Q: The target is the lysozyme inhibitor LprI-like N-terminal domain-containing protein from Candidatus Competibacteraceae.

Target sequence: MPIKFMAALFTGLFVISHSVIAEECSSRSENSVSIMDCFSARYKAADQELNVIYSEAMKALSSDGKKKLKESQEAWLNYRDASLELITEVNRKTGSTGNFIIEDYRATLVKKRASELKYILSGPNAGPAEW

Starting nanobody: QVQLVESGGGLVQPGGSLRLSCAASGFDFDDYRMYWVRQPPGKGLEWVSGITLLSRSTIYADSVEGRFTIIRDNDKKMVYLQMTSLKTEDTAVYYCAKGTSITSDGDFDYEGQGTQVTVSS

The predicted pose of the binder on its target:
Amino acid sequence: MPIKFMAALFTGLFVISHSVIAEECSSRSENSVSIMDCFSARYKAADQELNVIYSEAMKALSSDGKKKLKESQEAWLNYRDASLELITEVNRKTGSTGNFIIEDYRATLVKKRASELKYILSGPNAGPAEW
Amino acid sequence: QVQLVESGGGLVQPGGSLRLSCAASGFDFDDYRMYWVRQPPGKGLEWVSGITLLSRSTIYADSVEGRFTIIRDNDKKMVYLQMTSLKTEDTAVYYCAKGTSITSDGDFDYEGQGTQVTVSS
């Protein structure tokens, strides 16, 4: 049975689907430093994936497509920053648990953006880029 | 190949103004967030300011907000820091920095020698 479904026992039906990776990081280590390293690695992997997708798209898109991708990326970066400020505020004074929640969300945002760009750029006029 | 060349520093009195410049080359400048960071004498590196790809958002350290303005010119591949109401605690070597990736906002690289700002009566 996949380890992802084992994590379902942690939080019940309603929370598990969006916290599987965060729960995995929490359950892999007995100290906060190792848990934060796990979240940092997930963020870095998602960031690398998104950079590859963006860079390949910039090679393949038309001049107008490049401009539109830059505008979309600028808007997404602003959205991400504002969302991180909000989750930080609502988790203030929660110690290590709050830090885990914030770092899980940071990685999740980037991974979701990578998936979103793959979908958007699957159209026939996106060029020959490989993801 | 990445080059960031800072200039515009100098000796100023408290309350004075300076404009720092950073000339960028060797990378796709328009695709990266840009930052100013500083190193005060005998201290570690401090983040000062950041600006997004298209200048739609700027952010400042609490200690400089309202006094410093970051500006970028994507056509000229330049970043500026307009500093006003300078204080002795603003004395530092100032570096221009680029994000390590096109999506990173927490990691940056600085490549230049920096430019010295000295605020003294």

A: All structures and binding outcomes here are predicted, not measured.

Q: Numbering sequentially, the first trial puts serine in place of the binder's Thr52, which hydrogen-bonds to target Glu74. Is predicted binding stronger, weaker or unchanged?

A: Stronger, making this the running best. Ser52 keeps the bond, while binder Leu53 gains contact with target Leu77 and binder Ser101 loses its bond to target Asn51. Shedding a methyl may let the loop settle differently.

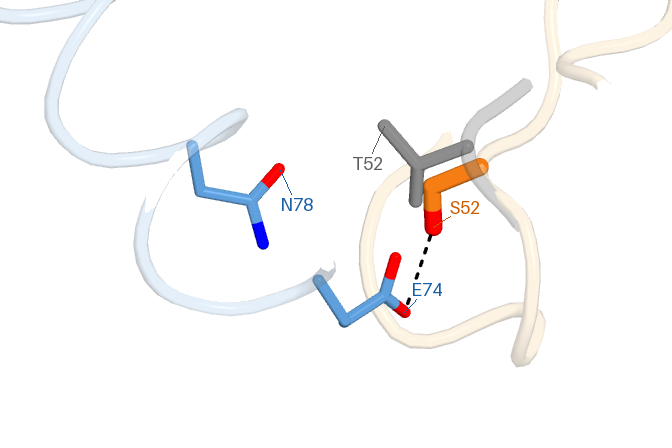
Serine replacing Thr52 near target Glu74 and Asn78, with the old side chain gray, the new orange and target residues blue. Throughout, dashed lines are the polar contacts of just the one model drawn; the discussion ignores those that don't recur across predictions.

Q: True or false: glutamine in place of Ser101, which hydrogen-bonds to target Asp47, strengthens predicted binding.

A: False; it is far weaker, with no reliable placement of the binder. Glutamine may be too long here.

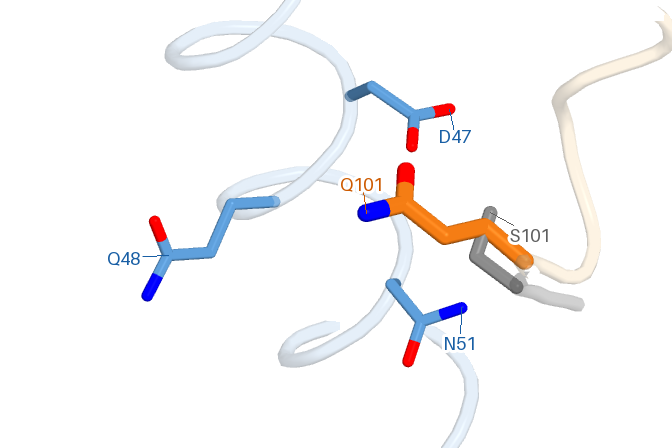
Glutamine replacing Ser101, overlaid on the earlier pose, near target Asp47, Gln48 and Asn51.

Q: Binder Leu54 lies against target Lys70, Glu71 and Glu74. Does alanine in its place favor or disfavor the modelled complex?

A: It strongly disfavors it, leaving no dependable pose. Leucine probably covers the hydrocarbon stems of those charged residues in a way alanine cannot.

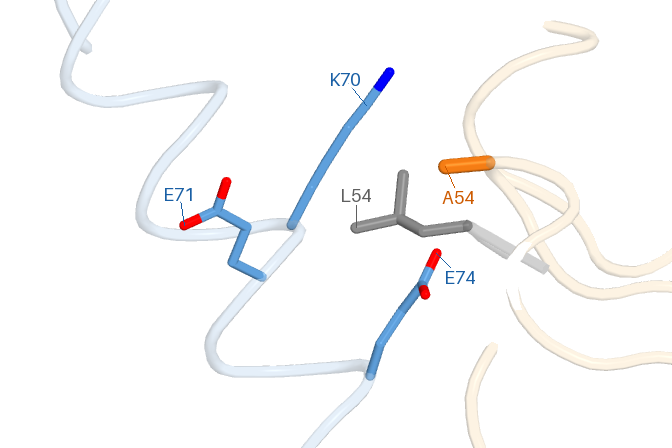
Alanine replacing Leu54 near target Lys70, Glu71 and Glu74.

Q: What is expected from serine in place of Thr103, which touches target Leu50 and bonds to Asp47 and Arg80?

A: Greatly enhanced binding, and a new running best. Ser103 keeps both bonds and trades the Leu50 contact for a hydrogen bond to target Asn51. Binder Leu53 reaches target Gln73, while binder Asp31 loses its salt bridge to target Lys70. The smaller residue may position its hydroxyl more easily.

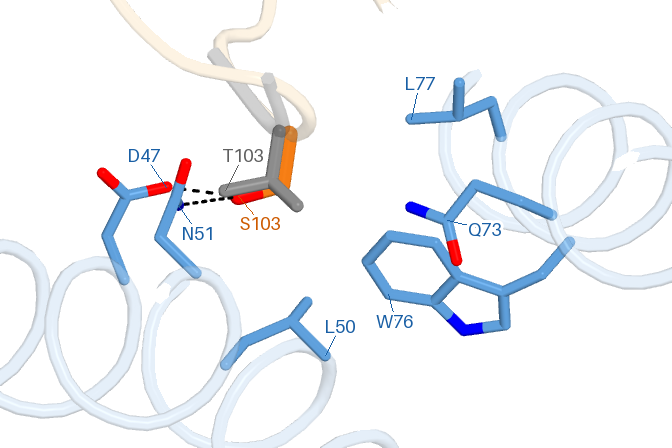
Serine replacing Thr103 near target Asp47, Leu50 and Asn51.

Q: Binder Leu53 rests on target Gln73 and Leu77, its backbone bonding to Glu74. With histidine in its place, is predicted binding stronger, weaker or unchanged?

A: Much weaker. His53 hydrogen-bonds to target Glu74 and the Lys70 backbone but gives up leucine's packing, apparently a poor exchange in this setting.

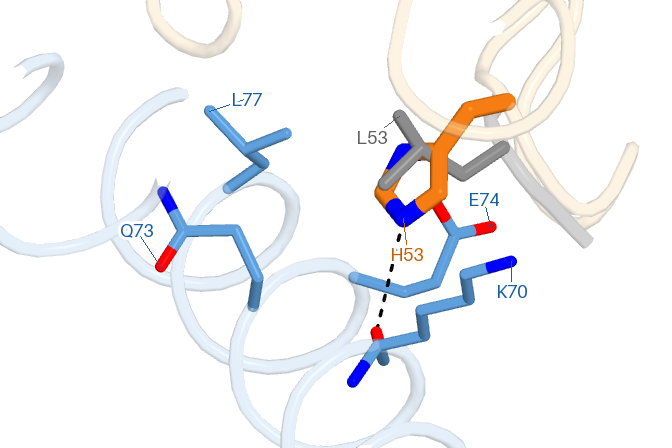
Histidine replacing Leu53 near target Lys70, Gln73, Glu74 and Leu77.

Q: True or false: predicted binding improves when that same histidine accompanies serine in place of Asp31, which touches and hydrogen-bonds to target Tyr54.

A: True, and both join the running best. Ser31 holds Tyr54, and His53 keeps its bonds while also touching target Gln73. Binder Asp28 gains a salt bridge to target Lys70, and binder Ile102 meets target Leu50 and Gln73. Ser31 may help accommodate the histidine, though its effect alone is unknown.

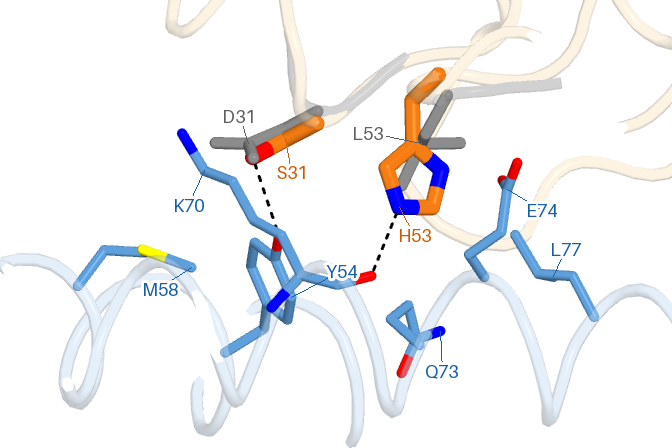
Histidine replacing Leu53 and serine replacing Asp31, near target Tyr54, Lys70, Gln73 and Glu74.

Q: Binder Leu54 now leans on target Glu71 and Glu74. Does glutamine in its place favor the modelled complex?

A: It heavily disfavors it, and no trustworthy pose emerges. A polar amide seems a poor substitute for leucine's nonpolar tip.

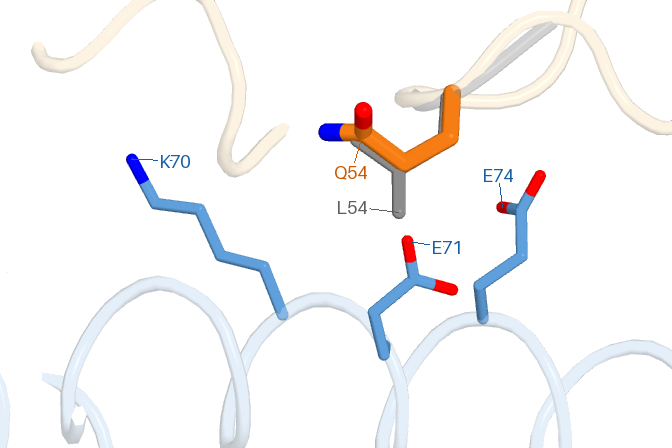
Glutamine replacing Leu54, overlaid on the earlier pose, near target Lys70, Glu71 and Glu74.

Q: What is predicted for aspartate in place of that Leu54, plus histidine in place of Ser57, which grazes target Asn78?

A: Sharply reduced binding, with the binder's position uncertain. The target's glutamates may repel aspartate, but either replacement could contribute.

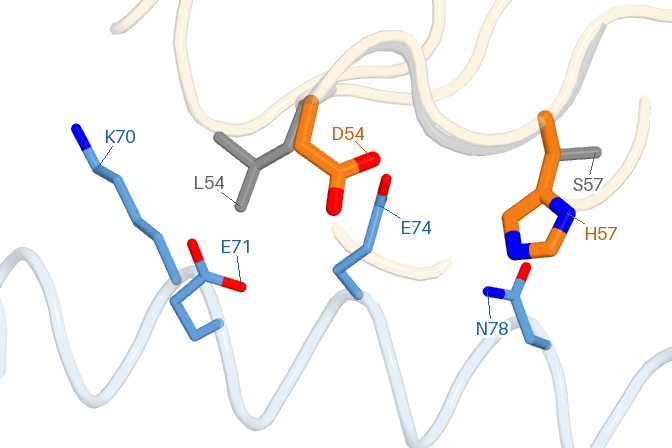
Aspartate replacing Leu54 and histidine replacing Ser57, overlaid on the earlier pose, near target Glu71, Glu74 and Asn78.

Q: Take just alanine in place of Ser57, at the edge of target Asn78. Stronger, weaker or unchanged?

A: Far weaker, by prediction. Ala57 only brushes target Glu74, and the contacts do not explain the loss.

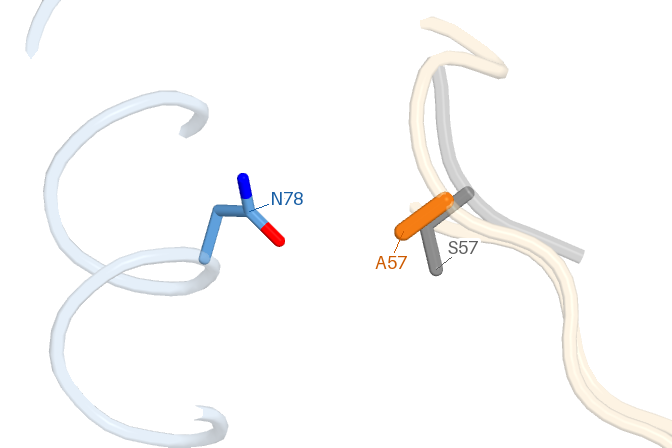
Alanine replacing Ser57 near target Asn78.

Q: True or false: leucine in place of Ser55, which scarcely reaches target Glu74, strengthens computed binding.

A: False; it weakens. Leucine makes the same marginal contact, so the cause is unclear.

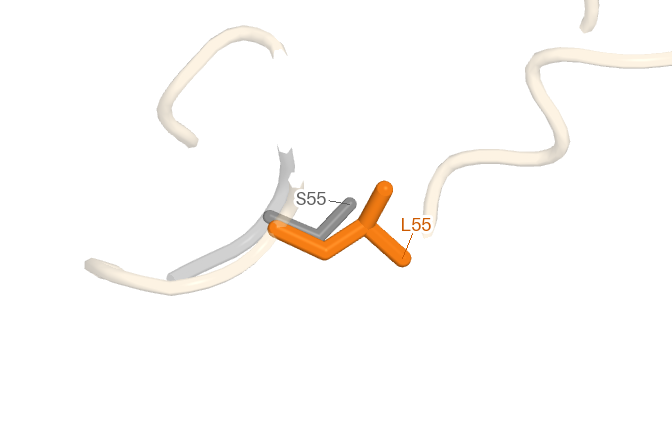
Leucine replacing Ser55, with no target residue close enough to draw.

Q: Is the modelled complex favored by tyrosine in place of Ser57, which skims target Asn78?

A: It is strongly disfavored. The ring lies against target Glu74 and Asn78, and neighboring binder residues gain Glu74 contacts. However, binder His53 loses its Gln73 packing and Glu74 bond, and binder Arg56 its salt bridge to target Glu71. The bulk probably displaces better interactions.

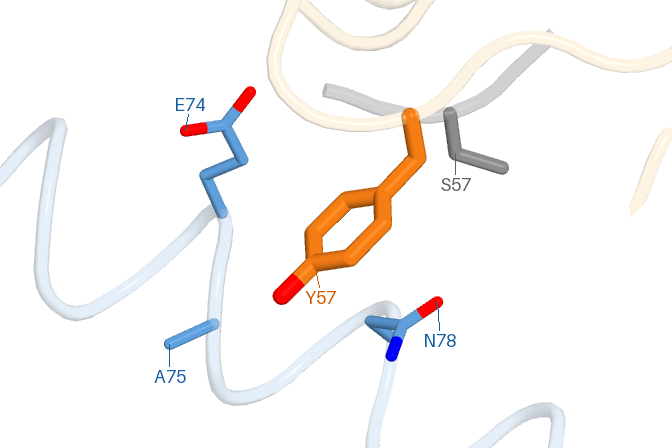
Tyrosine replacing Ser57 near target Glu74, Ala75 and Asn78.

Q: And the expected consequence of phenylalanine in place of that same Ser57?

A: Greatly reduced binding. It packs like tyrosine and costs the same contacts, which suggests the ring is responsible. Since alanine also fares badly, both small size and polarity may matter.

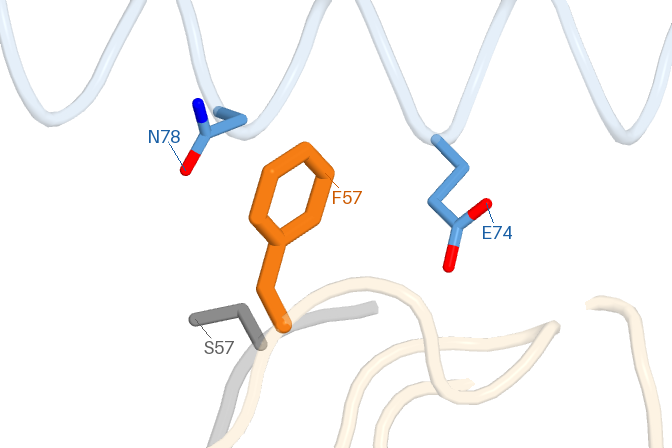
Phenylalanine replacing Ser57 near target Glu74 and Asn78.

Q: This trial puts alanine in place of His53, which contacts target Lys70, Gln73 and Glu74, and leucine in place of Ile102, which contacts target Leu50, Asn51, Tyr54 and Gln73. Stronger, weaker or unchanged?

A: Predicted binding is far weaker. Ala53 has only a backbone bond to Glu74, and Leu102 loses Leu50 and Gln73, although binder Ser103 gains a backbone bond to target Tyr43. Thinner packing at either position could be responsible.

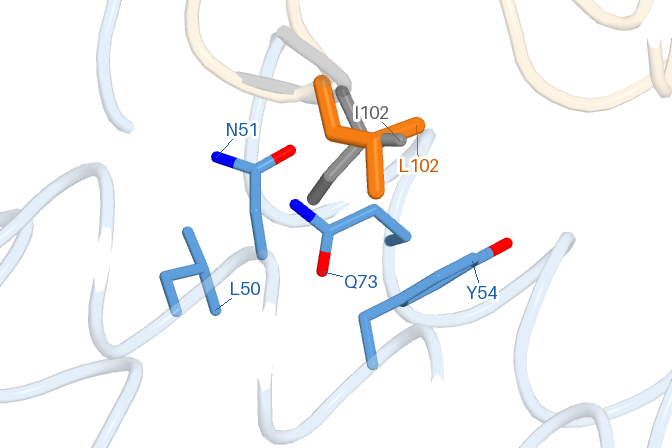
Leucine replacing Ile102 near target Leu50, Asn51, Tyr54 and Gln73.

Q: True or false: tyrosine in place of Ser52, which hydrogen-bonds to target Glu74, improves predicted binding.

A: False; it falls steeply. Tyr52 touches target Glu74, Leu77 and Asn78 and bonds to Asp81, but binder positions 52 and 53 both lose their Glu74 hydrogen bonds. Those bonds may matter more than added surface.

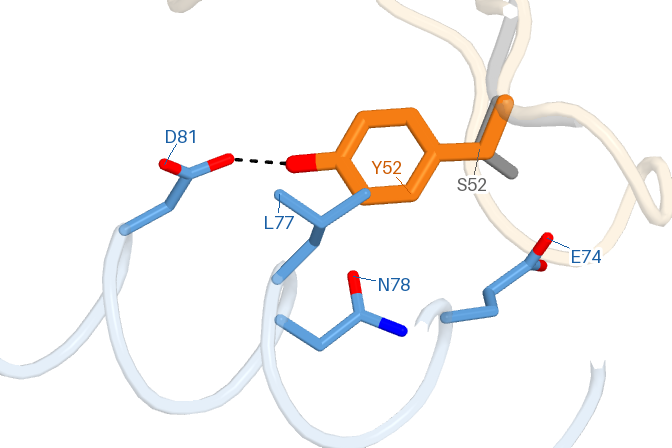
Tyrosine replacing Ser52 near target Glu74, Leu77, Asn78 and Asp81.

Q: Consider glutamine in place of Asp30, salt-bridged to target Lys70, with isoleucine in place of Leu54, against target Glu71 and Glu74. Is the modelled complex favored?

A: It is greatly disfavored, without a credible pose. The lost charge, the altered branching or both could explain it.

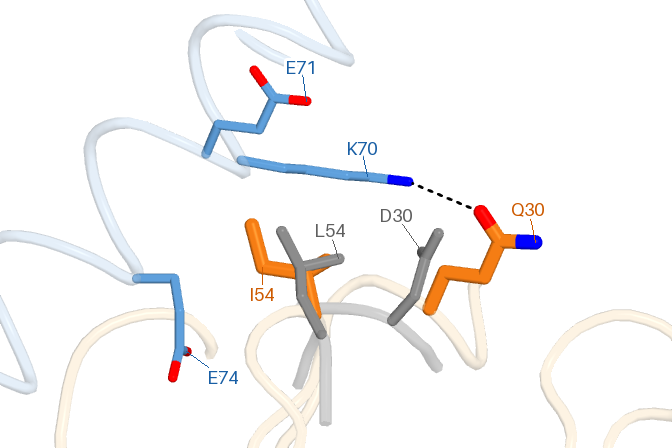
Isoleucine replacing Leu54 and glutamine replacing Asp30, near target Lys70, Glu71 and Glu74.

Q: What is predicted for tryptophan alone in place of Asp30, that partner of target Lys70?

A: Much reduced binding, with no settled arrangement. Losing the salt bridge or adding bulk is the likely cause.

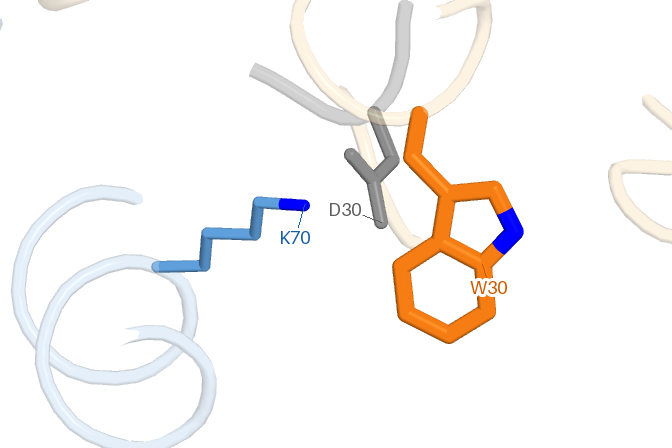
Tryptophan replacing Asp30 near target Lys70.

Q: With tryptophan in place of Ser52, bonded to target Glu74, is computed binding stronger, weaker or unchanged?

A: Far weaker, and the binder cannot be placed reliably. As threonine and tyrosine also trail serine, space here appears limited.

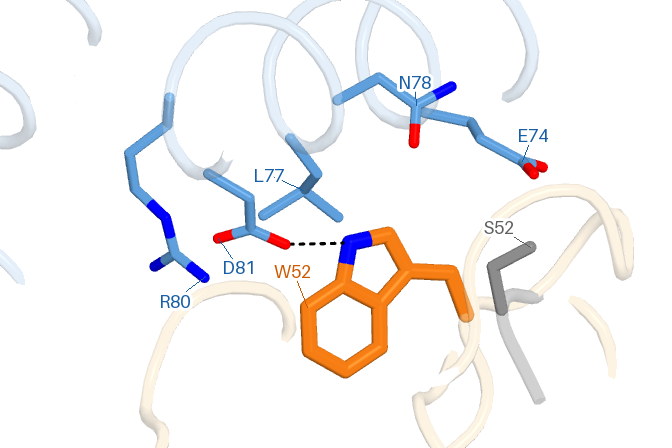
Tryptophan replacing Ser52 near target Glu74, Leu77, Asn78 and Asp81.

Q: True or false: predicted binding improves with lysine in place of Leu54, against target Glu71 and Glu74, and aspartate in place of Ser104, which has a backbone bond with target Arg80.

A: False; it is much weaker, with no convincing pose. Losing leucine's packing would fit earlier trials, but the aspartate may also contribute.

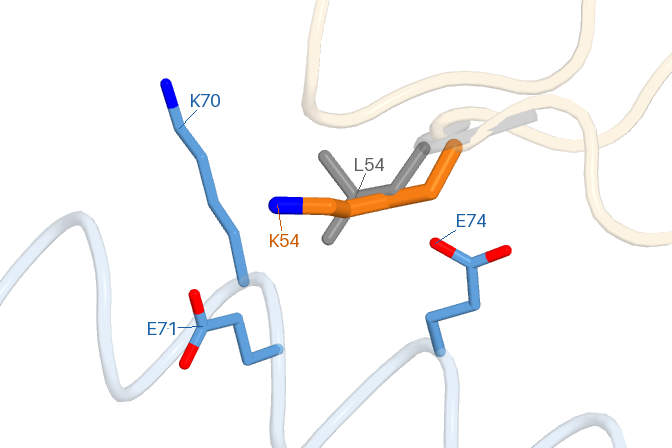
Lysine replacing Leu54 near target Lys70, Glu71 and Glu74.

Q: Which design is best overall?

A: The one carrying Ser31, Ser52, His53 and Ser103. It is predicted to bind far better than the start, with moderate confidence in its interface.

Final sequence: QVQLVESGGGLVQPGGSLRLSCAASGFDFDSYRMYWVRQPPGKGLEWVSGISHLSRSTIYADSVEGRFTIIRDNDKKMVYLQMTSLKTEDTAVYYCAKGTSISSDGDFDYEGQGTQVTVSS

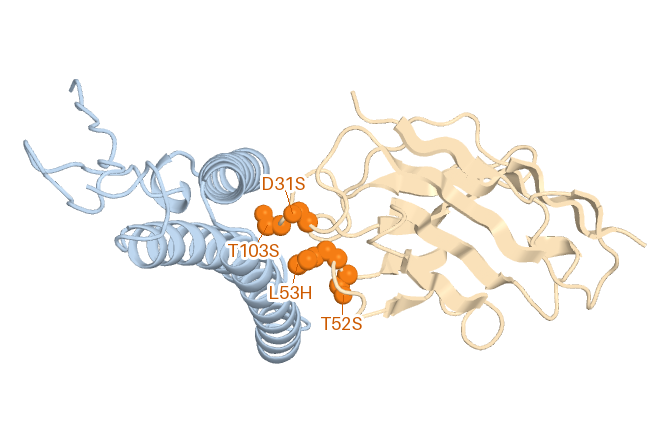
The final complex, target pale blue and binder pale orange, with side chains that differ from the start as orange spheres.

Q: What does this target want from a binder?

A: The predictions favor small hydroxyl side chains at binder positions 52, 101 and 103, bonding to Glu74 and Asp47 on the target's helices. They favor nonpolar packing from Leu54 against target Glu71 and Glu74, probably also from Ile102 around target Tyr54, and acidic residues at 28 and 30 facing target Lys70. Histidine at 53 is favored only alongside Ser31.

They argue against replacing Leu54, Ser55 or Ser57, lengthening Ser101, or putting aromatic rings at 30, 52 or 57, even where a ring adds contacts.